# Tuning an antibody against a Corynebacterium DUF6457 protein

The starting design is an antibody Fv whose loops rest against the helices of a DUF6457 domain-containing protein from Corynebacterium. Every structure and change in binding described here is predicted, not measured.

Target sequence: MGDFEKWLREASEAVGVDYEVLEPRINDLLDLTKHVAHGPSRPAAPLTAFLVGVSAGKASGSNEEMSAKALESIKSLVSIIEEKYPAAEE

Starting design: VH: QVQLLESGGGLVQPGGSLRLSCAASGFTFSDYAMSWVRQAPGKGLEWVSGIQVYEGTTYYADSVKGRFTISRDNSKNTLYLQMNSLRAEDTAVYYCARNRRYSSSFTLLAYWGQGTLVTVSS VL: QSVLTQPPSASGTPGQRVTISCSGSSSNIRLDIESWYQQLPGTAPKLLIYKNNKRASGVPDRFSGSKSGTSASLAISGLQSEDEADYYCSAQDVNTNLAVFGGGTKLTVL

Predicted starting complex, target first:
């Protein structure tokens, strides 16, 4: 696997968060950034991802519980964005 | 209009190999996650494999892991499934499917091809 | 054997409301049921419901989806003969991101 995964593992180590919290949510977070960029605004995308991370960090317990909380938060935010900033359906 | 056209199915002996192709048109191919889904004759749907838009990460059902390889060529707007070590239970119609916009979940398959039949028999 | 359980068949008469259930194992909370598909005889599947309760483009409003806990339900009101088809739910394993389909329900319109 290339530089993308290598960087994320390195970043996870540097900030003291197990990569296993992030790994199942990578695509969900990238989906969220697309929704934010095409809805509210492009600069809001990294800031919204930060809020998801803080919310997940407040969950007590295992890496699995933090990752599940992140997923819950992402789904809630995407739902809000789709409601307030509807895009043309495919 | 979105179109997905599978090809490459046919009759193959157990232990053989086959490569399926899915030609895509009517959308920006590189922006969408894609899947292969199969259906054995008279049976239900089975998700087989998917490939993400983000970094091209690939995913496989346990029943095919290690034997099948999904890939895509964005310059040709084509999705592939290389099937090795084929077994009788791999006999099915194989569908190519495209995700919804902005969605990585392989449960959200918005467009489907017509399917191509693979028969694994002696 | 599917990890998502659907009744193998369902039936109704024109104008009736029919529901089709989909449930994961009570011990497998990782499965997140998200979508429903219709497969008319001799055709490819078609996405009906996504994100539990949203209709795909072109799907009539007599189709609706709902979810409670580890179970989901597809409801068809005002049943019509053209609704005779196989119906599949689909779930994502939230840890592995693999997808699975339910075993399917054959709906007969009497």
């Amino acid at each position: 696997m290339g530089d993308f995964e290598k960087w994320l593992r390195e970043a996870s180590e540097a900030v003291g968060v197990d990569y296993e919290v992030l790994e199942p949510r990578i695509n969900d977070l990238l989906d969220l950034t697309k929704h934010v960029a095409h809805g509210p605004s492009r600069p809001a995308a990294p800031l919204t991802a930060f809020l998801v991370g803080v919310s997940a960090g407040k969950a007590s317990g295992s890496n699995e519980e933090m990752s599940a909380k992140a997923l819950e938060s992402i789904k809630s935010l995407v739902s809000i964005i789709e409601e307030k900033y509807p895009a043309a359906e495919e | 209009q979105v179109q997905l056209l599978e090809s490459g199915g046919g009759l193959v002996q157990p232990g053989g190999s086959l490569r399926l192709s899915c030609a895509a048109s009517g959308f920006t191919f590189s922006d969408y996650a894609m899947s292969w889904v199969r259906q054995a004759p008279g049976k239900g749907l089975e998700w087989v494999s998917g490939i993400q838009v983000y970094e091209g990460t690939t995913y496989y059902a346990d029943s095919v892991k290690g034997r099948f390889t999904i890939s895509r060529d964005n310059s040709k707007n084509t999705l592939y499934l290389q099937m090795n070590s084929l077994r009788a239970e791999d006999t099915a119609v194989y569908y190519c499917a495209r995700n919804r916009r902005y969605s990585s979940s392989f449960t959200l398959l918005a467009y489907w091809g017509q399917g191509t039949l693979v028969t694994v028999s002696s | 054997q599917s990890v998502l359980t659907q009744p193998p068949s369902a039936s109704g008469t024109p104008g009736q409301r029919v529901t089709i259930s989909c449930s994961g194992s009570s011990s497998n909370i990782r499965l997140d049921i998200e979508s429903w598909y219709q497969q008319l005889p001799g055709t490819a599947p078609k996405l009906l419901i996504y994100k539990n309760n949203k209709r795909a483009s072109g799907v009539p409003d007599r189709f609706s989806g709902s979810k409670s806990g580890t179970s989901a339900s597809l409801a068809i009101s005002g049943l019509q003969s053209e609704d005779e088809a196989d119906y599949y739910c689909s779930a994502q394993d939230v840890n592995t991101n693999l997808a699975v389909f339910g075993g399917g329900t054959k709906l007969t319109v009497l």

Antibody residues carry H: or L: for the heavy or light chain, and target residues have no prefix. Numbering is sequential along each chain.

H:Tyr54 and H:Ser104 hydrogen-bond to Asp31, while H:Tyr102 lies against Lys34, His35 and His38. The light chain supplies salt bridges, from L:Asp32 and L:Glu34 to Lys75 and from L:Lys51 to Glu82. Each variant is compared with the baseline, the best design so far.

## 1. What does changing H:tyrosine 102 to phenylalanine do?

The edit is predicted to be neutral and is not kept. Either ring in this CDR-H3 position rests against Lys34, His35 and His38, so the hydroxyl appears dispensable.

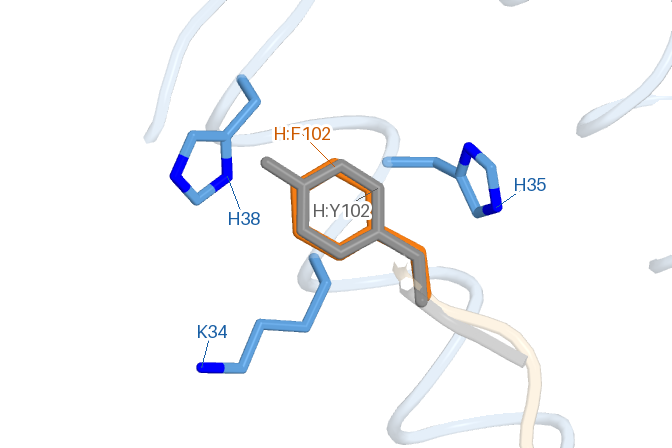
H:tyrosine 102 (gray) to phenylalanine (orange), with the target's Lys34, His35 and His38 in blue. Here and below, any dashes link polar atoms that lie close in one sampled model; the description keeps to bonds found in a majority of the models.

## 2. What if H:tyrosine 102 to phenylalanine joins L:lysine 51 to arginine and L:valine 94 to methionine?

The modelled interface improves, and this becomes the baseline. In CDR-L2, L:Arg51 keeps the Glu82 salt bridge and adds packing against Val78. H:Phe102 gains a backbone hydrogen bond to His35, while L:Met94 repeats valine's contacts with Arg25 and Leu71. This variant alone cannot divide the credit.

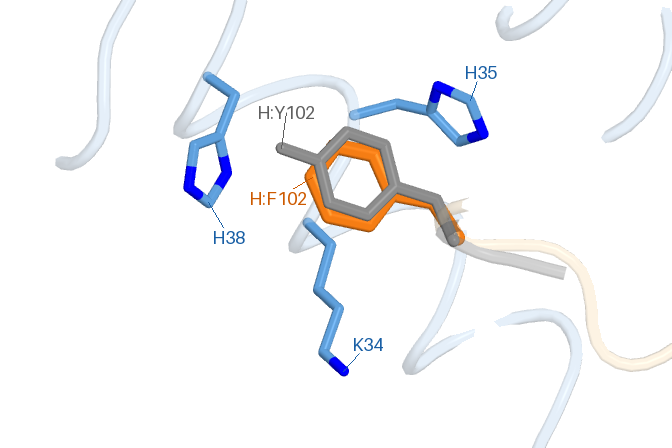
H:tyrosine 102 to phenylalanine, beside Lys34, His35 and His38.

## 3. What happens on returning L:arginine 51 to lysine?

The reversal is predicted to diminish binding, so arginine stays. Lysine still pairs with Glu82 but loses Val78. Since both residues are positive, arginine's longer reach and broader tip probably suit this patch better.

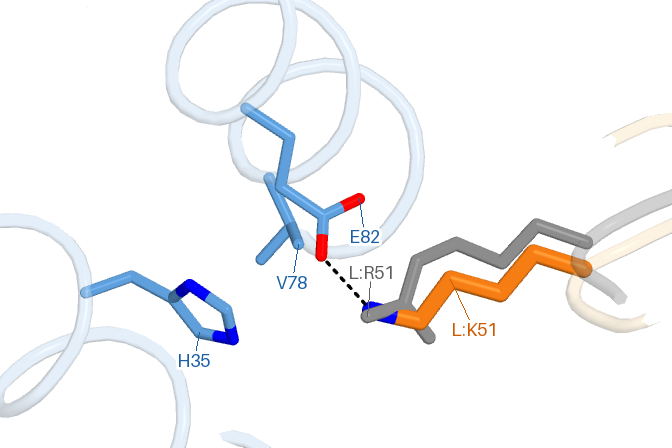
L:arginine 51 to lysine, near Val78 and Glu82.

## 4. How do H:arginine 101 to tyrosine and L:methionine 94 to valine fare?

Predicted binding is about the same, and the baseline stands. The CDR-H3 tyrosine settles against Ala87, Glu89 and Glu90, which arginine only grazes. Valine preserves both the Leu71 packing and the backbone bond to Arg25, suggesting that methionine is not essential.

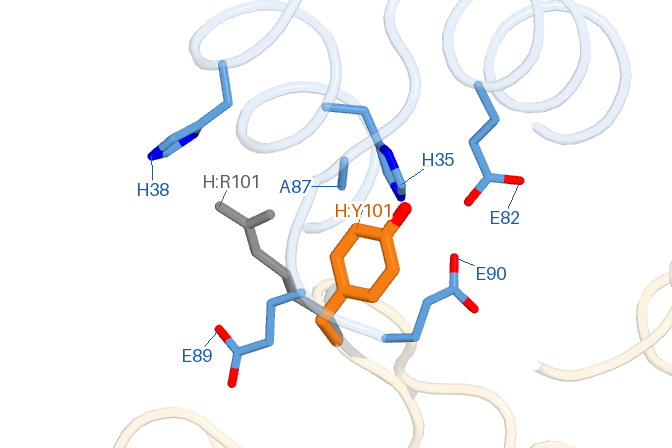
H:arginine 101 to tyrosine, with Ala87, Glu89 and Glu90.

## 5. What about H:glutamate 55 to glutamine, H:serine 104 to lysine and L:aspartate 32 to glutamine?

This is a far poorer predicted binder, with no reliable placement on the target, and it is dropped. In the baseline, H:Glu55 touches Phe4, H:Ser104 bonds to Asp31 and L:Asp32 pairs with Lys75. A long lysine may crowd the serine's site, and glutamine cannot form a salt bridge, but the effects cannot be separated.

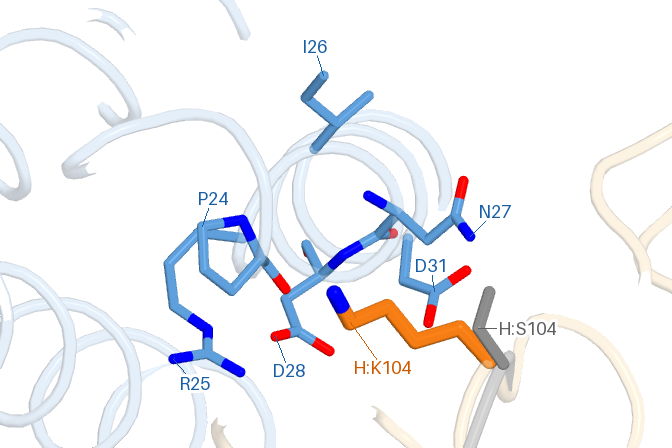
H:serine 104 to lysine, overlaid on the baseline pose near Asn27, Asp28 and Asp31.

## 6. What follows from H:arginine 101 to lysine, L:glutamate 34 to leucine and L:arginine 51 to lysine?

The modelled interface deteriorates sharply, leaving no trustworthy pose, and the edits are discarded. Leucine removes a CDR-L1 charge facing Lys75, which may compound the known cost of losing L:Arg51. H:Arg101 has only glancing contacts to lose.

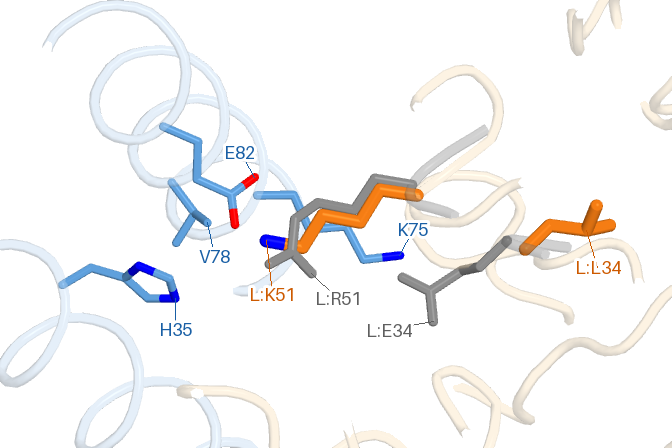
L:arginine 51 to lysine and L:glutamate 34 to leucine, overlaid on the baseline pose with Lys75, Val78 and Glu82.

## 7. How about H:tyrosine 54 to phenylalanine, H:serine 103 to leucine and L:glutamate 34 to alanine?

The combination is predicted to be strongly deleterious and is not kept. Its pose is uncertain, so only the old contacts offer clues. H:Tyr54, against Leu30, loses its hydroxyl, a bulky leucine arrives near Asp31, and a charged partner of Lys75 again disappears. Any of these could contribute.

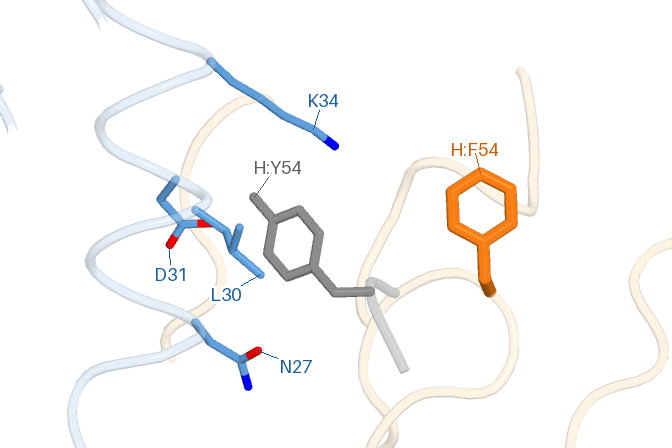
H:tyrosine 54 to phenylalanine, overlaid on the baseline pose beside Asn27, Leu30, Asp31 and Lys34.

## 8. What comes of H:serine 104 to threonine with L:aspartate 32 to asparagine?

Together they are predicted to diminish binding greatly, so the baseline holds. No dependable pose emerges, although both swaps look conservative. Threonine adds a methyl group where serine meets Asn27 and Asp31, and asparagine removes a charge that pairs with Lys75.

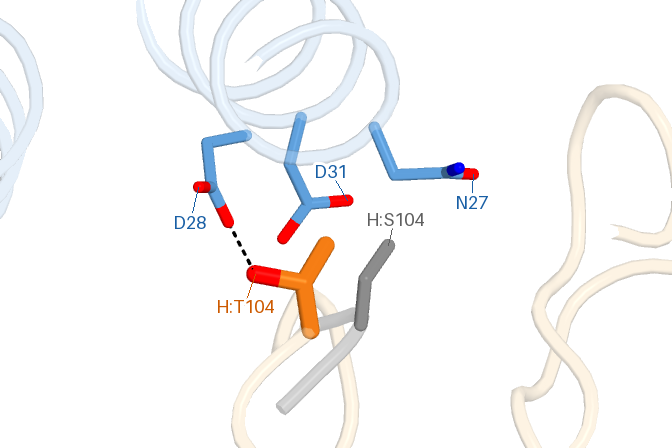
H:serine 104 to threonine, with Asn27, Asp28 and Asp31.

## 9. What is the effect of L:serine 57 to aspartate?

The modelled interface is about as good as before, and serine stays. This CDR-L2 residue goes from skimming Glu90 to skimming Glu89, probably too lightly for the added charge to count.

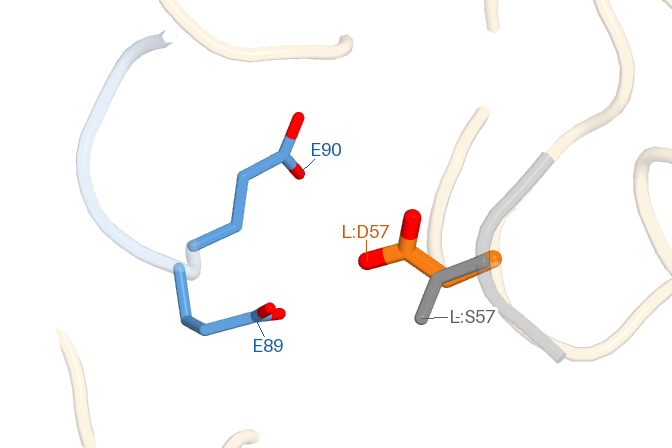
L:serine 57 to aspartate, near Glu89 and Glu90.

## 10. What does changing L:glutamine 92 to arginine do?

It is predicted to boost binding greatly and gives a new baseline. Glutamine makes no lasting contact from this CDR-L3 position, whereas arginine forms a salt bridge with Asp28 and lies against Leu71. These gains apparently outweigh its closeness to the positive Arg25 and Lys75, and the loss of L:Arg51's packing against Val78.

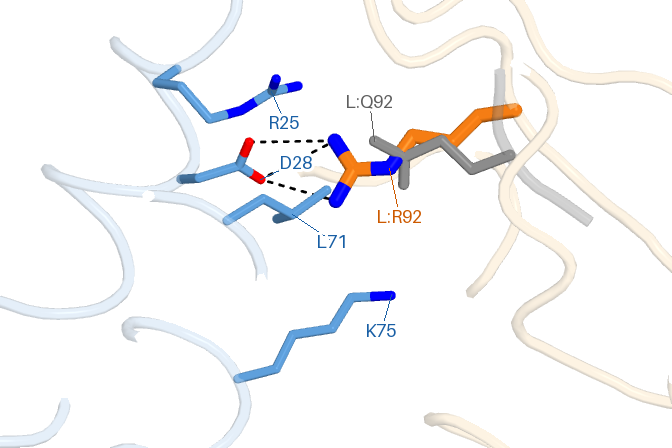
L:glutamine 92 to arginine, among Arg25, Asp28, Leu71 and Lys75.

## 11. How do H:tyrosine 111 to glycine and L:asparagine 97 to serine fare?

The variant is a poorer predicted binder and is set aside. L:Asn97 hydrogen-bonds to Arg25 and the backbone of Pro24, and the shorter serine holds neither. Glycine gives up a faint Glu90 contact and might loosen CDR-H3, so either edit could be responsible.

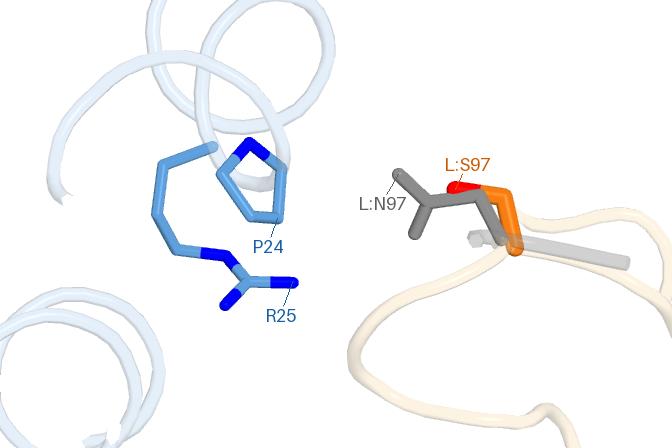
L:asparagine 97 to serine, beside Pro24 and Arg25.

## 12. What does H:serine 104 to threonine do alone?

The modelled interface deteriorates, so serine remains. Threonine keeps both hydrogen bonds to Asp31, but its packing shifts from Asn27 to Asp31, and H:Tyr54 loses its packing against Lys34. The site seems to have little room for an extra methyl group.

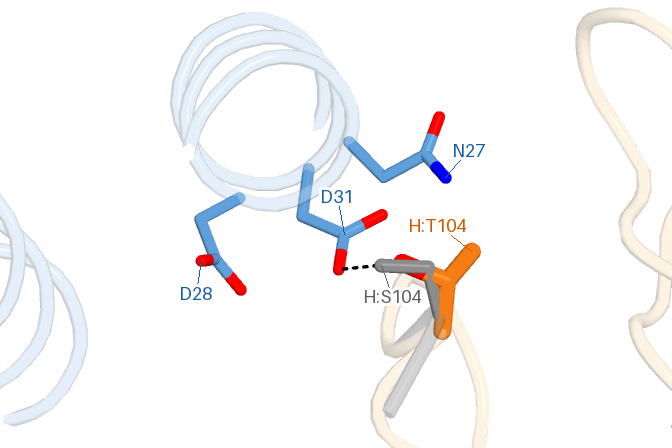
H:serine 104 to threonine, facing Asn27, Asp28 and Asp31.

## 13. What about H:arginine 100 to glutamate, H:phenylalanine 102 to tyrosine and H:serine 104 to aspartate?

These CDR-H3 edits are predicted to be highly deleterious and are dropped. The antibody cannot be placed with confidence, but repulsion is a plausible cause: acids replace both the arginine paired with Glu82 and the serine bonded to Asp31. The ring swap made little difference earlier.

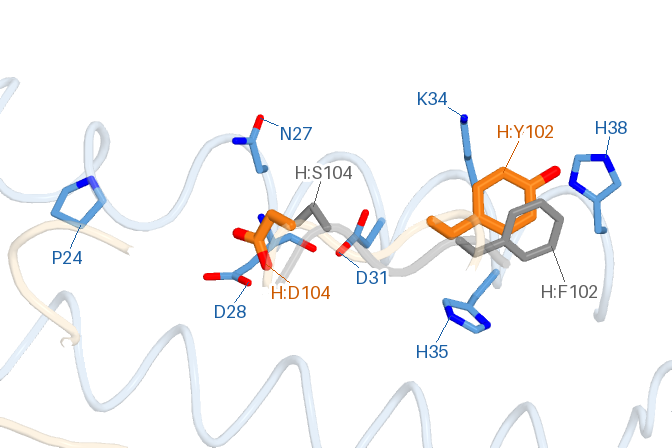
H:phenylalanine 102 to tyrosine and H:serine 104 to aspartate, overlaid on the baseline pose along Asn27, Asp31, Lys34 and His35.

## 14. What comes of H:glutamate 55 to glutamine with L:isoleucine 29 to threonine?

The result is a better predicted binder, and both edits carry forward. In CDR-H2, glutamine touches Phe4 as glutamate does, while neither L:Ile29 nor L:Thr29 steadily contacts the target. The contacts do not explain the gain.

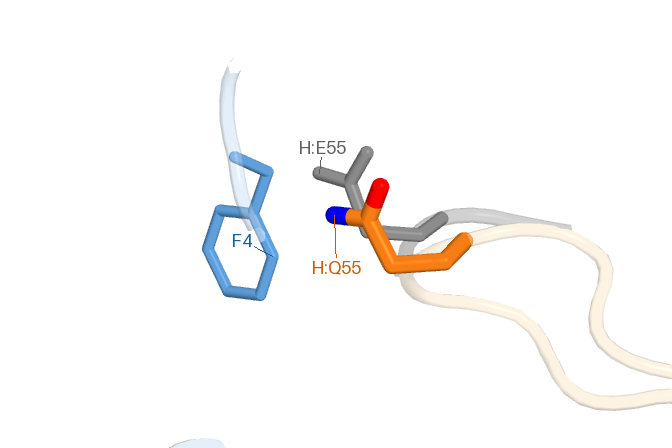
H:glutamate 55 to glutamine, next to Phe4.

## 15. What does H:arginine 101 to tyrosine do alone?

It is predicted to be neutral, and arginine stays. Tyrosine replaces glancing contacts with packing against His35 and Ala87 and a hydrogen bond to Glu82. Extra contacts need not mean stronger predicted binding.

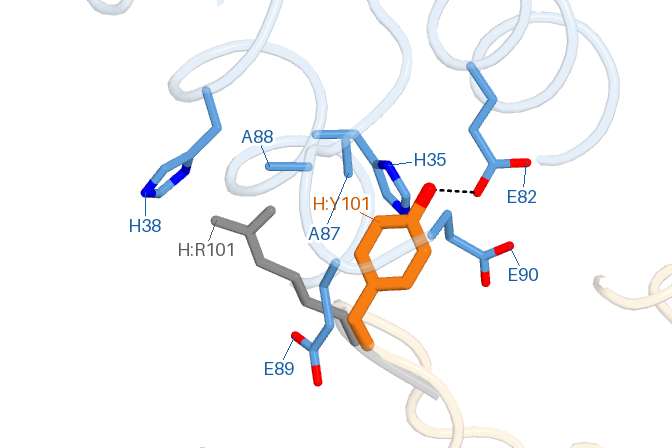
H:arginine 101 to tyrosine, with His35, Glu82 and Ala87.

## 16. What if H:arginine 101 to tyrosine joins H:leucine 108 to glutamate and L:leucine 98 to valine?

Predicted binding hardly moves, and the baseline is unchanged. Neither leucine position engages the target before or after. The tyrosine now lies against Glu89 and Glu90, suggesting that it has no single preferred seat.

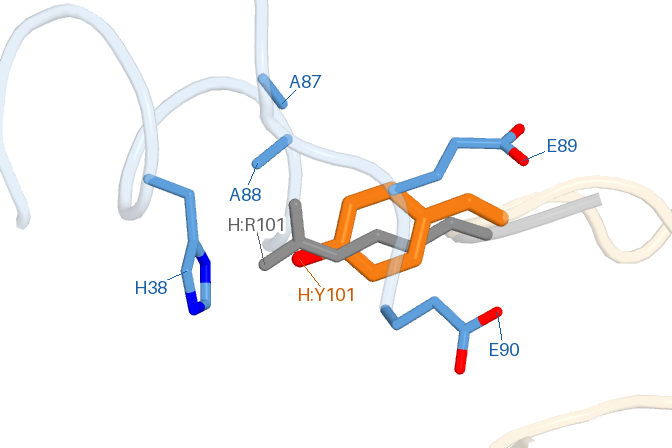
H:arginine 101 to tyrosine, near His38, Glu89 and Glu90.

## 17. What is the effect of L:glutamate 34 to glutamine?

The edit is predicted to diminish binding and is not kept. Glutamate packs against Lys75 and forms a salt bridge with it, while the similarly sized glutamine merely brushes it. This points to the charge, consistent with the earlier leucine and alanine variants.

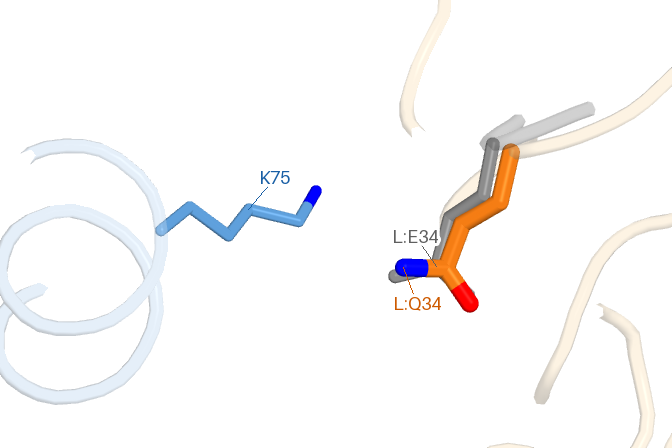
L:glutamate 34 to glutamine, beside Lys75.

## The final design and what this target wants

Variant 14 is the best overall, a far better predicted binder than the start, with a confidently modelled interface. It carries H:Gln55, H:Phe102, L:Thr29, L:Arg51, L:Arg92 and L:Met94.

Final design: VH: QVQLLESGGGLVQPGGSLRLSCAASGFTFSDYAMSWVRQAPGKGLEWVSGIQVYQGTTYYADSVKGRFTISRDNSKNTLYLQMNSLRAEDTAVYYCARNRRFSSSFTLLAYWGQGTLVTVSS VL: QSVLTQPPSASGTPGQRVTISCSGSSSNTRLDIESWYQQLPGTAPKLLIYRNNKRASGVPDRFSGSKSGTSASLAISGLQSEDEADYYCSARDMNTNLAVFGGGTKLTVL

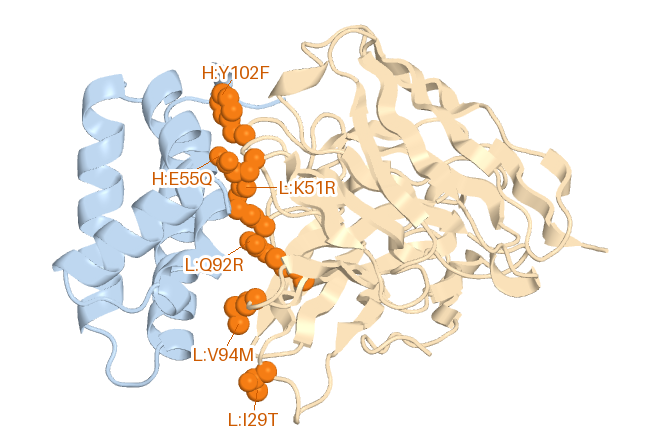
The final complex, with the target pale blue, the antibody pale orange and side chains that differ from the start as orange spheres.

The predictions favor well-placed charges on the light chain: L:Arg92 reaching Asp28 and Leu71, L:Arg51 rather than lysine opposite Glu82, and L:Glu34 against Lys75. L:Asp32 and the hydrogen-bonding L:Asn97 also look worth keeping, though neither is tested alone.

On the heavy chain, they favor a small, polar H:Ser104 at Asp31, with the aromatic H:Tyr54 and H:Phe102 lying nearby. Tyrosine can stand in for H:Phe102 or H:Arg101. They argue against enlarging H:Ser104, neutralizing the partners of Lys75 and, more tentatively, placing acids opposite Asp31 or Glu82.